The binder covers a mostly helical surface on a DUF3168 domain-containing protein from Salimicrobium. Basic side chains and a phenylalanine lie at one end of this patch, small residues and a proline in the middle, and a glutamate and a loop at the other end. All structures and outcomes described here are computed predictions, and none comes from an experiment.

The target sequence is: MQTAIKEVHRSIFKALTSYAPLMEKVTGVLDGVNETQGFPYIEIGEPTINPWNTKNTIGENIVFVLHTWSKYPGYSETYDVMNLIYAAMTEQPLTMLGGFSVKKIESESKNAFKDIDGKTRHGVMNFRVYVNN

The starting binder is an antibody Fv: VH: EVQLVESGGGLVQPGGSLRLSCAASGFDLRYYYLHWVRQAPGKGLEWVGWINIYIEDSDYADSVKGRFTISADTSKNTAYLQMNSLRAEDTAVYYCARILGNRRVLAYWGQGTLVTVSS VL: DIQMTQSPSSLSASVGDRVTITCRASQDIIKVLAWYQQKPGKAPKLLIYSASKLESGVPSRFSGSGSGTDFTLTISSLQPEDFATYYCQQYYTTPFTFGQGTKVEIK

Predicted starting complex, target first:
């Protein structure tokens, strides 16, 4: 059975880019392709895949790391974007491609800090997505 | 350096079909929403529909839904508007347009191609 | 569908005048509103996005404001090259509807 990682990635990308309040706050959503459009922006980080089997189904849980990058002095812009990411990920069911279905999405952790340059603010959000294969 | 060039416009009879092309350069068509917008002579702008190949998302205005189909050939970096069951009210200049980054606002426009539906 | 109503339908003004065009959405669209300029025989050109953000290369005499349902495009000092038709567009949800246009004529 194929892993759902590509389809979940595409579904997350669609969910973020389809949410108008978020897209009015950020310059873009990057998926590892380095096309800089200025700040603030979102990056979809490398996923981690784990098996998720119930007694009746076989599936996966996939952790995606969503990054917010901001040059605004202070954390308010970063927090605003992170709240909008949460809304975009949770207000509508993810549309799955390739025959997979999303059973649950959990927000596991949220963090924000200064990057090594002492200026850039970096938000990190982990989402766990449970899918049946 | 983003460029869009429409072609394929012309005269067609009511009930006929026509396929418009939108040749894209300076970006990979697969990853951006591409829109079709039309403008009847002397009239305002009307959104026709859009497609994004990567996320498999498309939608159409009610006035054309079921009759028009947007597609793309990613190997040629070209989008198409297939227009079937054409009517007189489909007479317009047809533009293809690309969004600004991941925003859904239309930053890049082609020059347009005229479609005339007349007996 | 979200209806966009522009006012006025047309106006005449002199070079140097301040020109104001309004756009009303039939429902709340936050700031998800664009303004386009179109000259005869040409494709539309993006002026303003997100209600108030100026597109690259657009002169600073253009400005936009508004939120929710009421939006305004202002040209602070009209120039001869500003003779055109102006359209607002909501891009909040499909279908992405345009206003009917405002033709600006220079006397």
């Amino acid at each position: 059975m194929q892993t759902a990682i590509k389809e979940v990635h595409r579904s997350i990308f669609k969910a973020l880019t389809s949410y108008a309040p978020l897209m009015e706050k950020v310059t873009g959503v990057l998926d590892g392709v380095n096309e800089t459009q200025g700040f603030p922006y979102i990056e979809i980080g490398e996923p981690t895949i784990n098996p998720w089997n119930t007694k009746n189904t076989i599936g996966e849980n996939i952790v995606f790391v969503l990054h917010t990058w901001s040059k605004y002095p202070g954390y308010s812009e970063t927090y605003d974007v992170m709240n909008l990411i949460y809304a975009a990920m949770t207000e509508q069911p993810l549309t799955m491609l390739g025959g997979f279905s999303v059973k649950k999405i959990e927000s596991e952790s949220k963090n924000a800090f200064k990057d090594i340059d002492g200026k850039t603010r970096h938000g990190v959000m982990n989402f766990r997505v449970y899918v049946n294969n | 350096e983003v460029q869009l060039v429409e072609s394929g416009g012309g005269l067609v009879q009511p009930g006929g079909s026509l396929r418009l092309s939108c040749a894209a350069s300076g970006f990979d068509l697969r990853y951006y929403y591409l829109h079709w917008v039309r403008q009847a002579p002397g009239k305002g702008l009307e959104w026709v529909g859009w497609i994004n190949i990567y996320i498999e998302d498309s939608d159409y205005a009610d006035s054309v839904k079921g009759r028009f189909t947007i597609s793309a050939d990613t190997s040629k970096n070209t989008a198409y508007l297939q227009m079937n069951s054409l009517r007189a009210e489909d007479t317009a200049v047809y533009y293809c347009a690309r969004i600004l980054g991941n925003r859904r606002v239309l930053a890049y426009w082609g020059q347009g191609t005229l479609v005339t539906v007349s007996s | 569908d979200i209806q966009m109503t522009q006012s006025p339908s047309s106006l005449s003004a002199s070079v140097g005048d301040r020109v104001t065009i309004t756009c009303r959405a039939s429902q709340d669209i936050i700031k998800v509103l664009a303004w386009y300029q179109q000259k005869p025989g040409k494709a539309p050109k993006l002026l303003i996005y997100s209600a108030s953000k100026l597109e690259s290369g657009v002169p600073s005499r253009f400005s936009g404001s508004g939120s929710g349902t009421d939006f305004t495009l202002t040209i602070s000092s009209l120039q001869p090259e500003d003779f055109a038709t102006y359209y607002c567009q909501q891009y909040y949800t499909t279908p992405f509807t345009f206003g009917q246009g405002t033709k600006v004529e220079i006397k």

Numbering runs sequentially along each chain and follows no antibody scheme. Binder residues are marked heavy or light. In the starting design, which is the first lead, heavy CDR2 lies against target Arg10, Phe13 and Lys14. Heavy CDR3 reaches the target loop around Val26 to Val29, and joins the light chain in surrounding target Glu24.

Trial 1 makes heavy Y33R in CDR1, where the tyrosine only grazes target Ser18. Predicted binding is weaker. The variant has no reliable pose, so its contacts cannot explain why. The ring may support the neighbouring loops, or a positive charge may be unwelcome here.

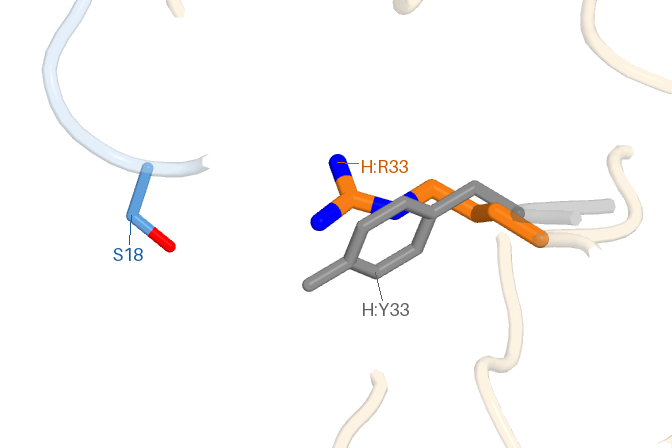
Heavy Y33R beside target Ser18, with the old side chain in gray, the new one in orange and the target in blue. These views use one predicted model apiece and draw its polar contacts as dashes; only those that persist from model to model count as bonds in the text.

Trial 2 combines heavy D57Y, heavy N102H and light S50K. Heavy Asp57 forms a salt bridge with target Lys14, heavy Asn102 rests against target Thr17 and Gly28 and hydrogen-bonds to the Val29 backbone, and light Ser50 hydrogen-bonds to target Glu24. Together they weaken predicted binding. No dependable pose emerges, and with separate polar contacts altered at once, no single substitution can be blamed.

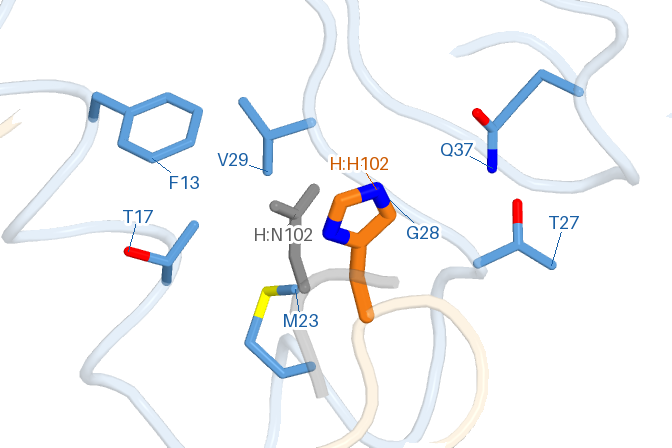
Heavy N102H among target residues including Thr17, Gly28 and Val29.

Trial 3 makes heavy E56D, D57Q and R103Y. The original residues form salt bridges with target Arg10, Lys14 and Glu24 respectively, and heavy Arg103 also bonds to the backbone of target Met23 and Val26. Predicted binding is weaker, and the starting design remains the current lead. The new contacts are uncertain, but shortening one charged side chain and neutralizing the others plausibly spoils the electrostatic match.

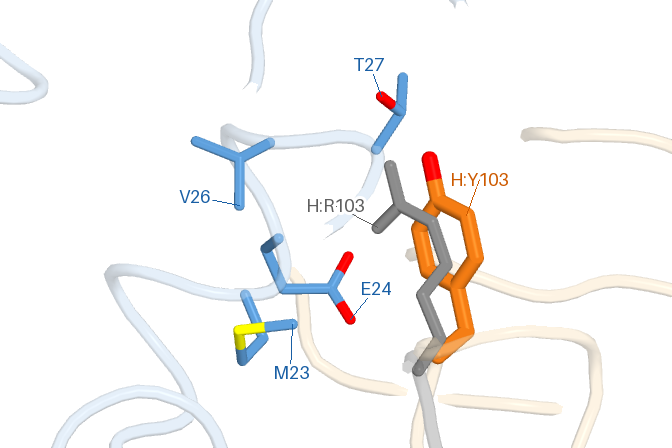
Heavy R103Y with target Met23, Glu24, Val26 and Thr27.

Trial 4 makes heavy N52L, at a CDR2 position with no lasting target contact. Predicted binding is stronger, and this variant becomes the current lead. The leucine just brushes target Phe13. Nearby, heavy Tyr54 trades its packing against target Arg10 for packing and a hydrogen bond with Asp31, while light Tyr91 loses its bond to target Glu24. A nonpolar side chain probably suits the phenylalanine's surroundings, though the gain may also come from the loop settling differently.

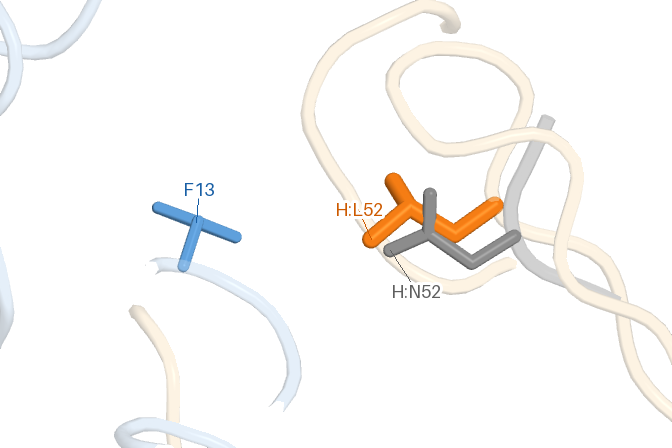
Heavy N52L next to target Phe13.

Trial 5 brings together heavy Y54H, D57N and N102L. In the current lead, heavy Tyr54 touches target Arg10, Phe13 and Asp31, heavy Asp57 pairs with target Lys14, and heavy Asn102 bonds to the backbone of target Val29. The result is much weaker predicted binding, with no trustworthy pose. A smaller ring, a lost charge or a branched side chain against the target loop could each contribute.

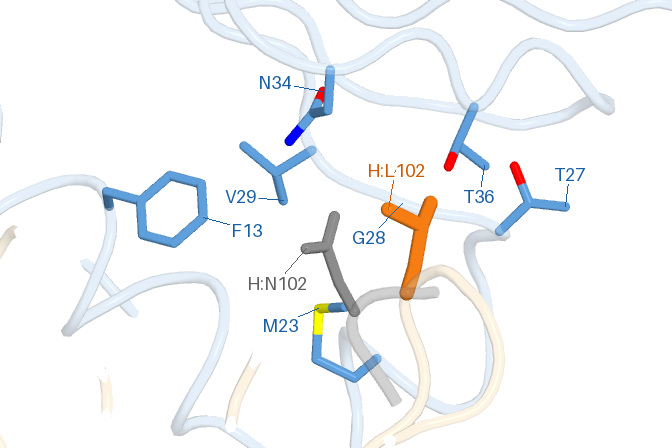
Heavy N102L, laid onto the earlier design's pose, near target Met23, Thr27, Gly28 and Val29.

Trial 6 makes heavy D57T alone, replacing the aspartate that lies against target Lys14 and pairs with its charge. Predicted binding is much weaker. The variant cannot be placed reliably. The salt bridge is necessarily gone, but that need not be the cause, since threonine branches close to the backbone and may fit this part of CDR2 poorly.

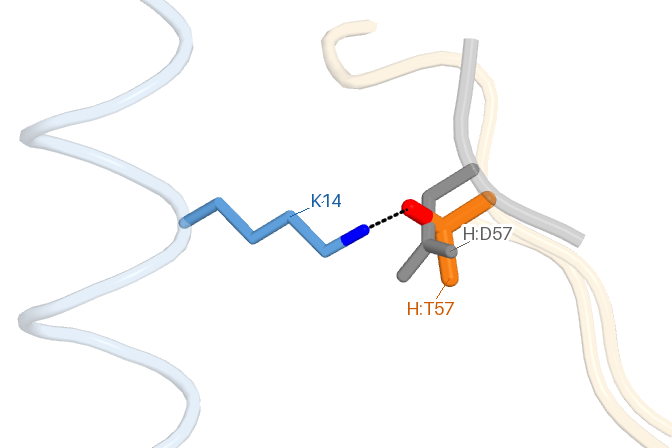
Heavy D57T beside target Lys14.

Trial 7 combines heavy Y54G, heavy R103T and light S50N. Heavy Tyr54 lies against target Phe13 and Asp31, while heavy Arg103 and light Ser50 both engage target Glu24. Predicted binding comes out much weaker, and the pose is unresolved. Removing an aromatic ring at one end of the site and a salt bridge at the other is a likely cause, though the effects cannot be separated.

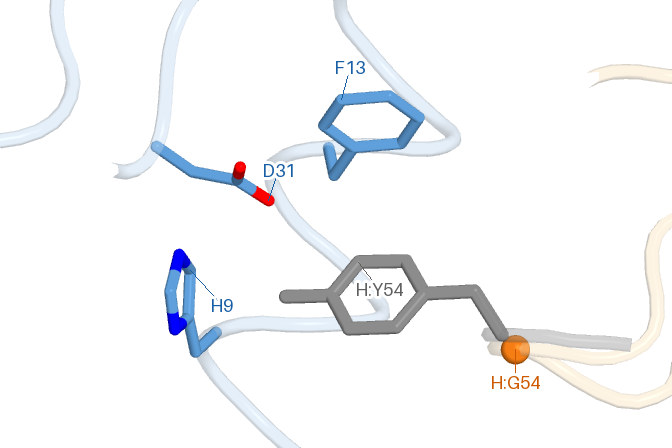
Heavy Y54G, laid onto the earlier design's pose, with target His9, Phe13 and Asp31.

Trial 8 makes light I30Q in CDR1, where the isoleucine rests on target Pro21. This gives much weaker predicted binding. There is no reliable pose to account for so large an effect. With its present neighbours, a flexible polar side chain may cover the proline less well.

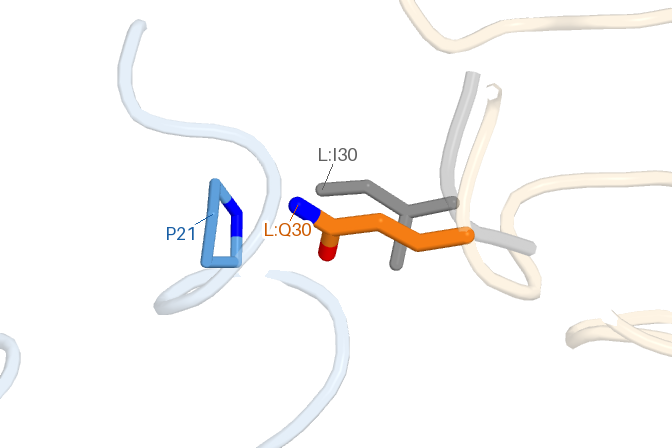
Light I30Q next to target Pro21.

Trial 9 makes heavy N102W, replacing the CDR3 asparagine that touches target Thr17, Gly28 and the Val29 backbone. Predicted binding is weaker. Where the tryptophan sits is uncertain, but its ring system is probably too bulky for the space beside the target loop.

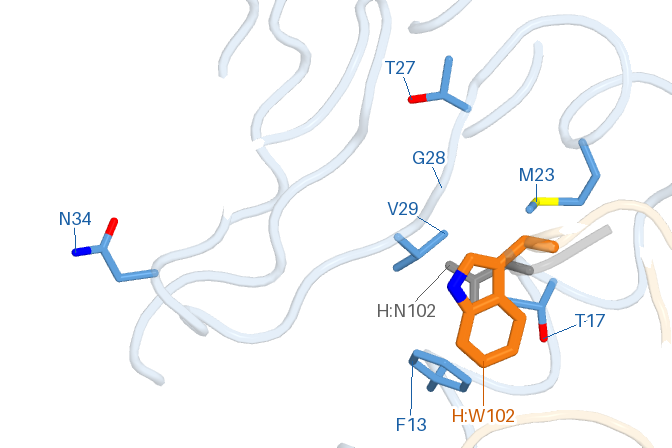
Heavy N102W among target residues including Thr17, Thr27, Gly28 and Val29.

Trial 10 makes heavy D57G, removing the side chain that pairs with target Lys14. Predicted binding is about the same, and the current lead keeps its aspartate. The glycine makes no stable contact. Elsewhere, heavy Tyr33 gains a hydrogen bond to target Thr17 and heavy Arg104 meets target Ala20 and Met23, while heavy Tyr31 leaves target Val33 and heavy Asn102 loses its backbone bond. The salt bridge therefore looks dispensable, or at least replaceable, which suggests that threonine's problem is more its shape than the missing charge.

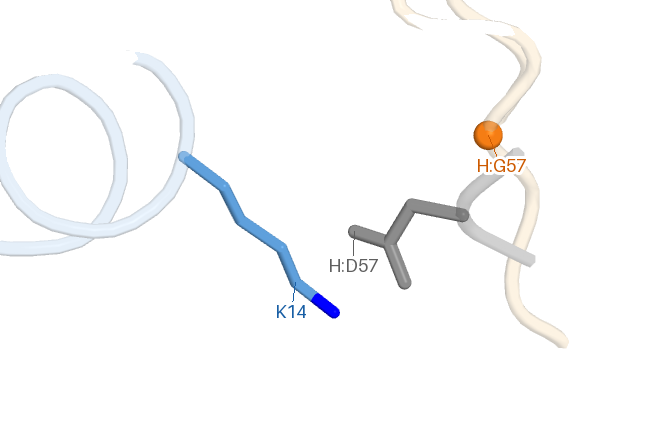
Heavy D57G beside target Lys14.

Trial 11 makes heavy Y31K, heavy N102S and light K53T. Heavy Tyr31 leans on target Val33, heavy Asn102 contacts target Thr17, Gly28 and Val29, and light Lys53 is just within reach of target Glu24. The combination has weaker predicted binding. Without a dependable pose, the loss cannot be traced to any one substitution.

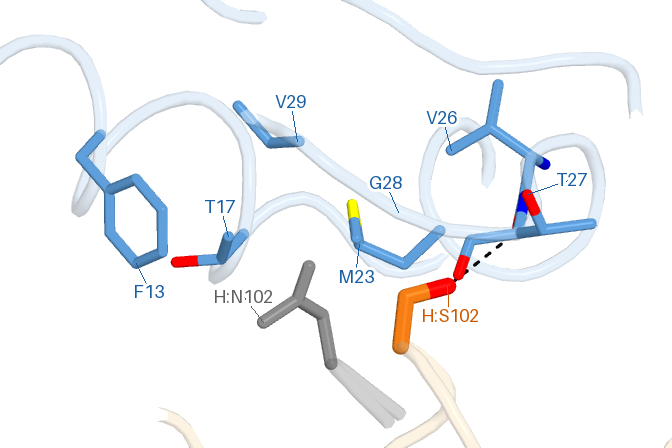
Heavy N102S near target Thr17 and the loop from Val26 to Val29.

Trial 12 combines heavy R104L, light I30Q and light V32I. Heavy Arg104 only skims target Thr17 and Ser18, light Ile30 rests on target Pro21, and light Val32 lies against target Glu24. Predicted binding is much stronger, and all three substitutions join heavy N52L in the current lead.

Heavy Leu104 now sits on target Ser18 and Ala20, light Ile32 reaches target Ala20 as well as Glu24, and light Gln30 keeps the proline contact. Heavy Tyr33 and Trp50 close onto target Thr17 and Ser18 respectively, while packing against target Gly28, Asp31 and Val33 is lost. Better nonpolar coverage of the small central residues is a plausible explanation, but no substitution can be credited alone. Light I30Q is strongly unfavorable by itself, so either its effect depends on its neighbours or the other changes outweigh it.

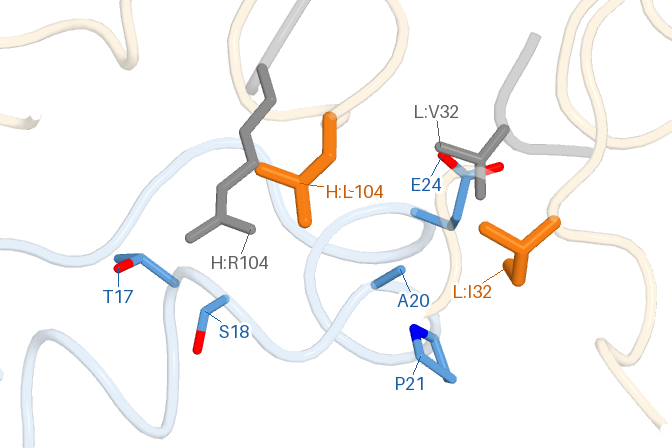
Heavy R104L and light V32I with target Thr17, Ser18, Ala20, Pro21 and Glu24.

Trial 13 makes heavy N102A. In the current lead, this asparagine touches target Met23 and Thr27 and hydrogen-bonds to the Thr27 backbone. Predicted binding becomes stronger, and the substitution is carried forward. Alanine keeps the packing against target Thr27 without the hydrogen bond. A compact side chain may fit more easily here and avoid the cost of burying an amide, which agrees with the tryptophan result. Serine is also small, but it is polar and appears only alongside other substitutions.

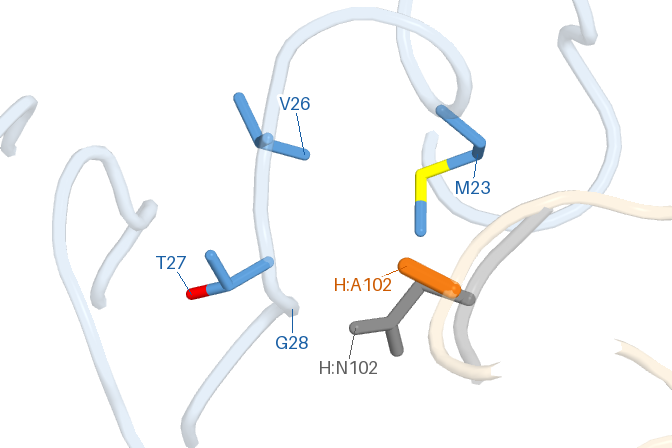
Heavy N102A with target Met23, Val26, Thr27 and Gly28.

Trial 14 makes heavy L34M, at a CDR1 position with no persistent target contact. Predicted binding is essentially unchanged, and the leucine stays. Methionine does not engage the target either, so this is probably a tolerated exchange of nonpolar side chains within the antibody.

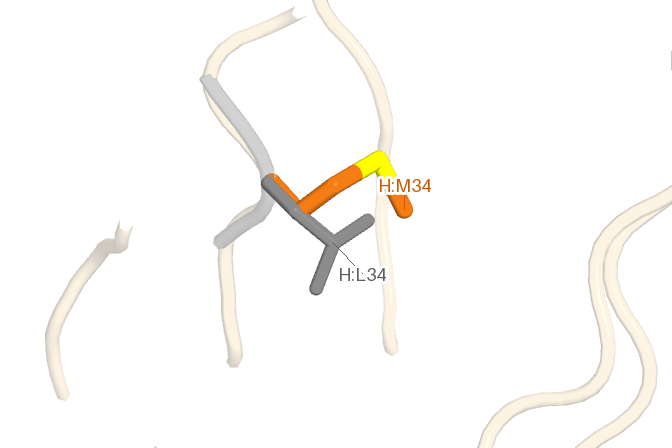
Heavy L34M, with no target residue close enough to be drawn.

The best design overall is the one from trial 13, carrying heavy N52L, N102A and R104L with light I30Q and V32I. Its predicted binding is much stronger than that of the starting design, and its interface is modelled with confidence.

Its sequence is: VH: EVQLVESGGGLVQPGGSLRLSCAASGFDLRYYYLHWVRQAPGKGLEWVGWILIYIEDSDYADSVKGRFTISADTSKNTAYLQMNSLRAEDTAVYYCARILGARLVLAYWGQGTLVTVSS VL: DIQMTQSPSSLSASVGDRVTITCRASQDIQKILAWYQQKPGKAPKLLIYSASKLESGVPSRFSGSGSGTDFTLTISSLQPEDFATYYCQQYYTTPFTFGQGTKVEIK

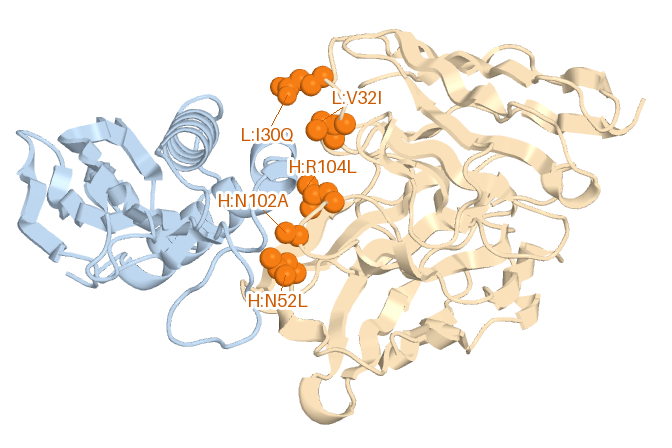
The whole final complex, with the target in pale blue, the binder in pale orange and the side chains that differ from the start as orange spheres.

At the basic end of this surface, the predictions favor nonpolar and aromatic side chains around target Phe13, supplied by heavy Leu52, Tyr54 and Ile55, with the tyrosine also bonding to target Asp31. Heavy Glu56 and Asp57 pair with target Arg10 and Lys14, although glycine serves about as well at heavy 57 in the one background tested. At the other end, target Glu24 takes a positive partner in heavy Arg103 and hydroxyl donors in light Ser50 and Tyr91. Support for keeping heavy Tyr54, Glu56 and Arg103 and light Ser50 comes from their contacts and from combined substitutions only.

In the middle, the predictions favor close, uncharged packing: heavy Tyr33 and Trp50 on target Thr17 and Ser18, heavy Leu104 and light Ile32 over target Ala20, and light Gln30 and Tyr92 against target Pro21. Beside target Thr27, they favor a small nonpolar residue at heavy 102. They argue against tryptophan there, arginine at heavy 33, threonine at heavy 57, light I30Q without its accompanying substitutions, and replacing several of the polar anchors at once.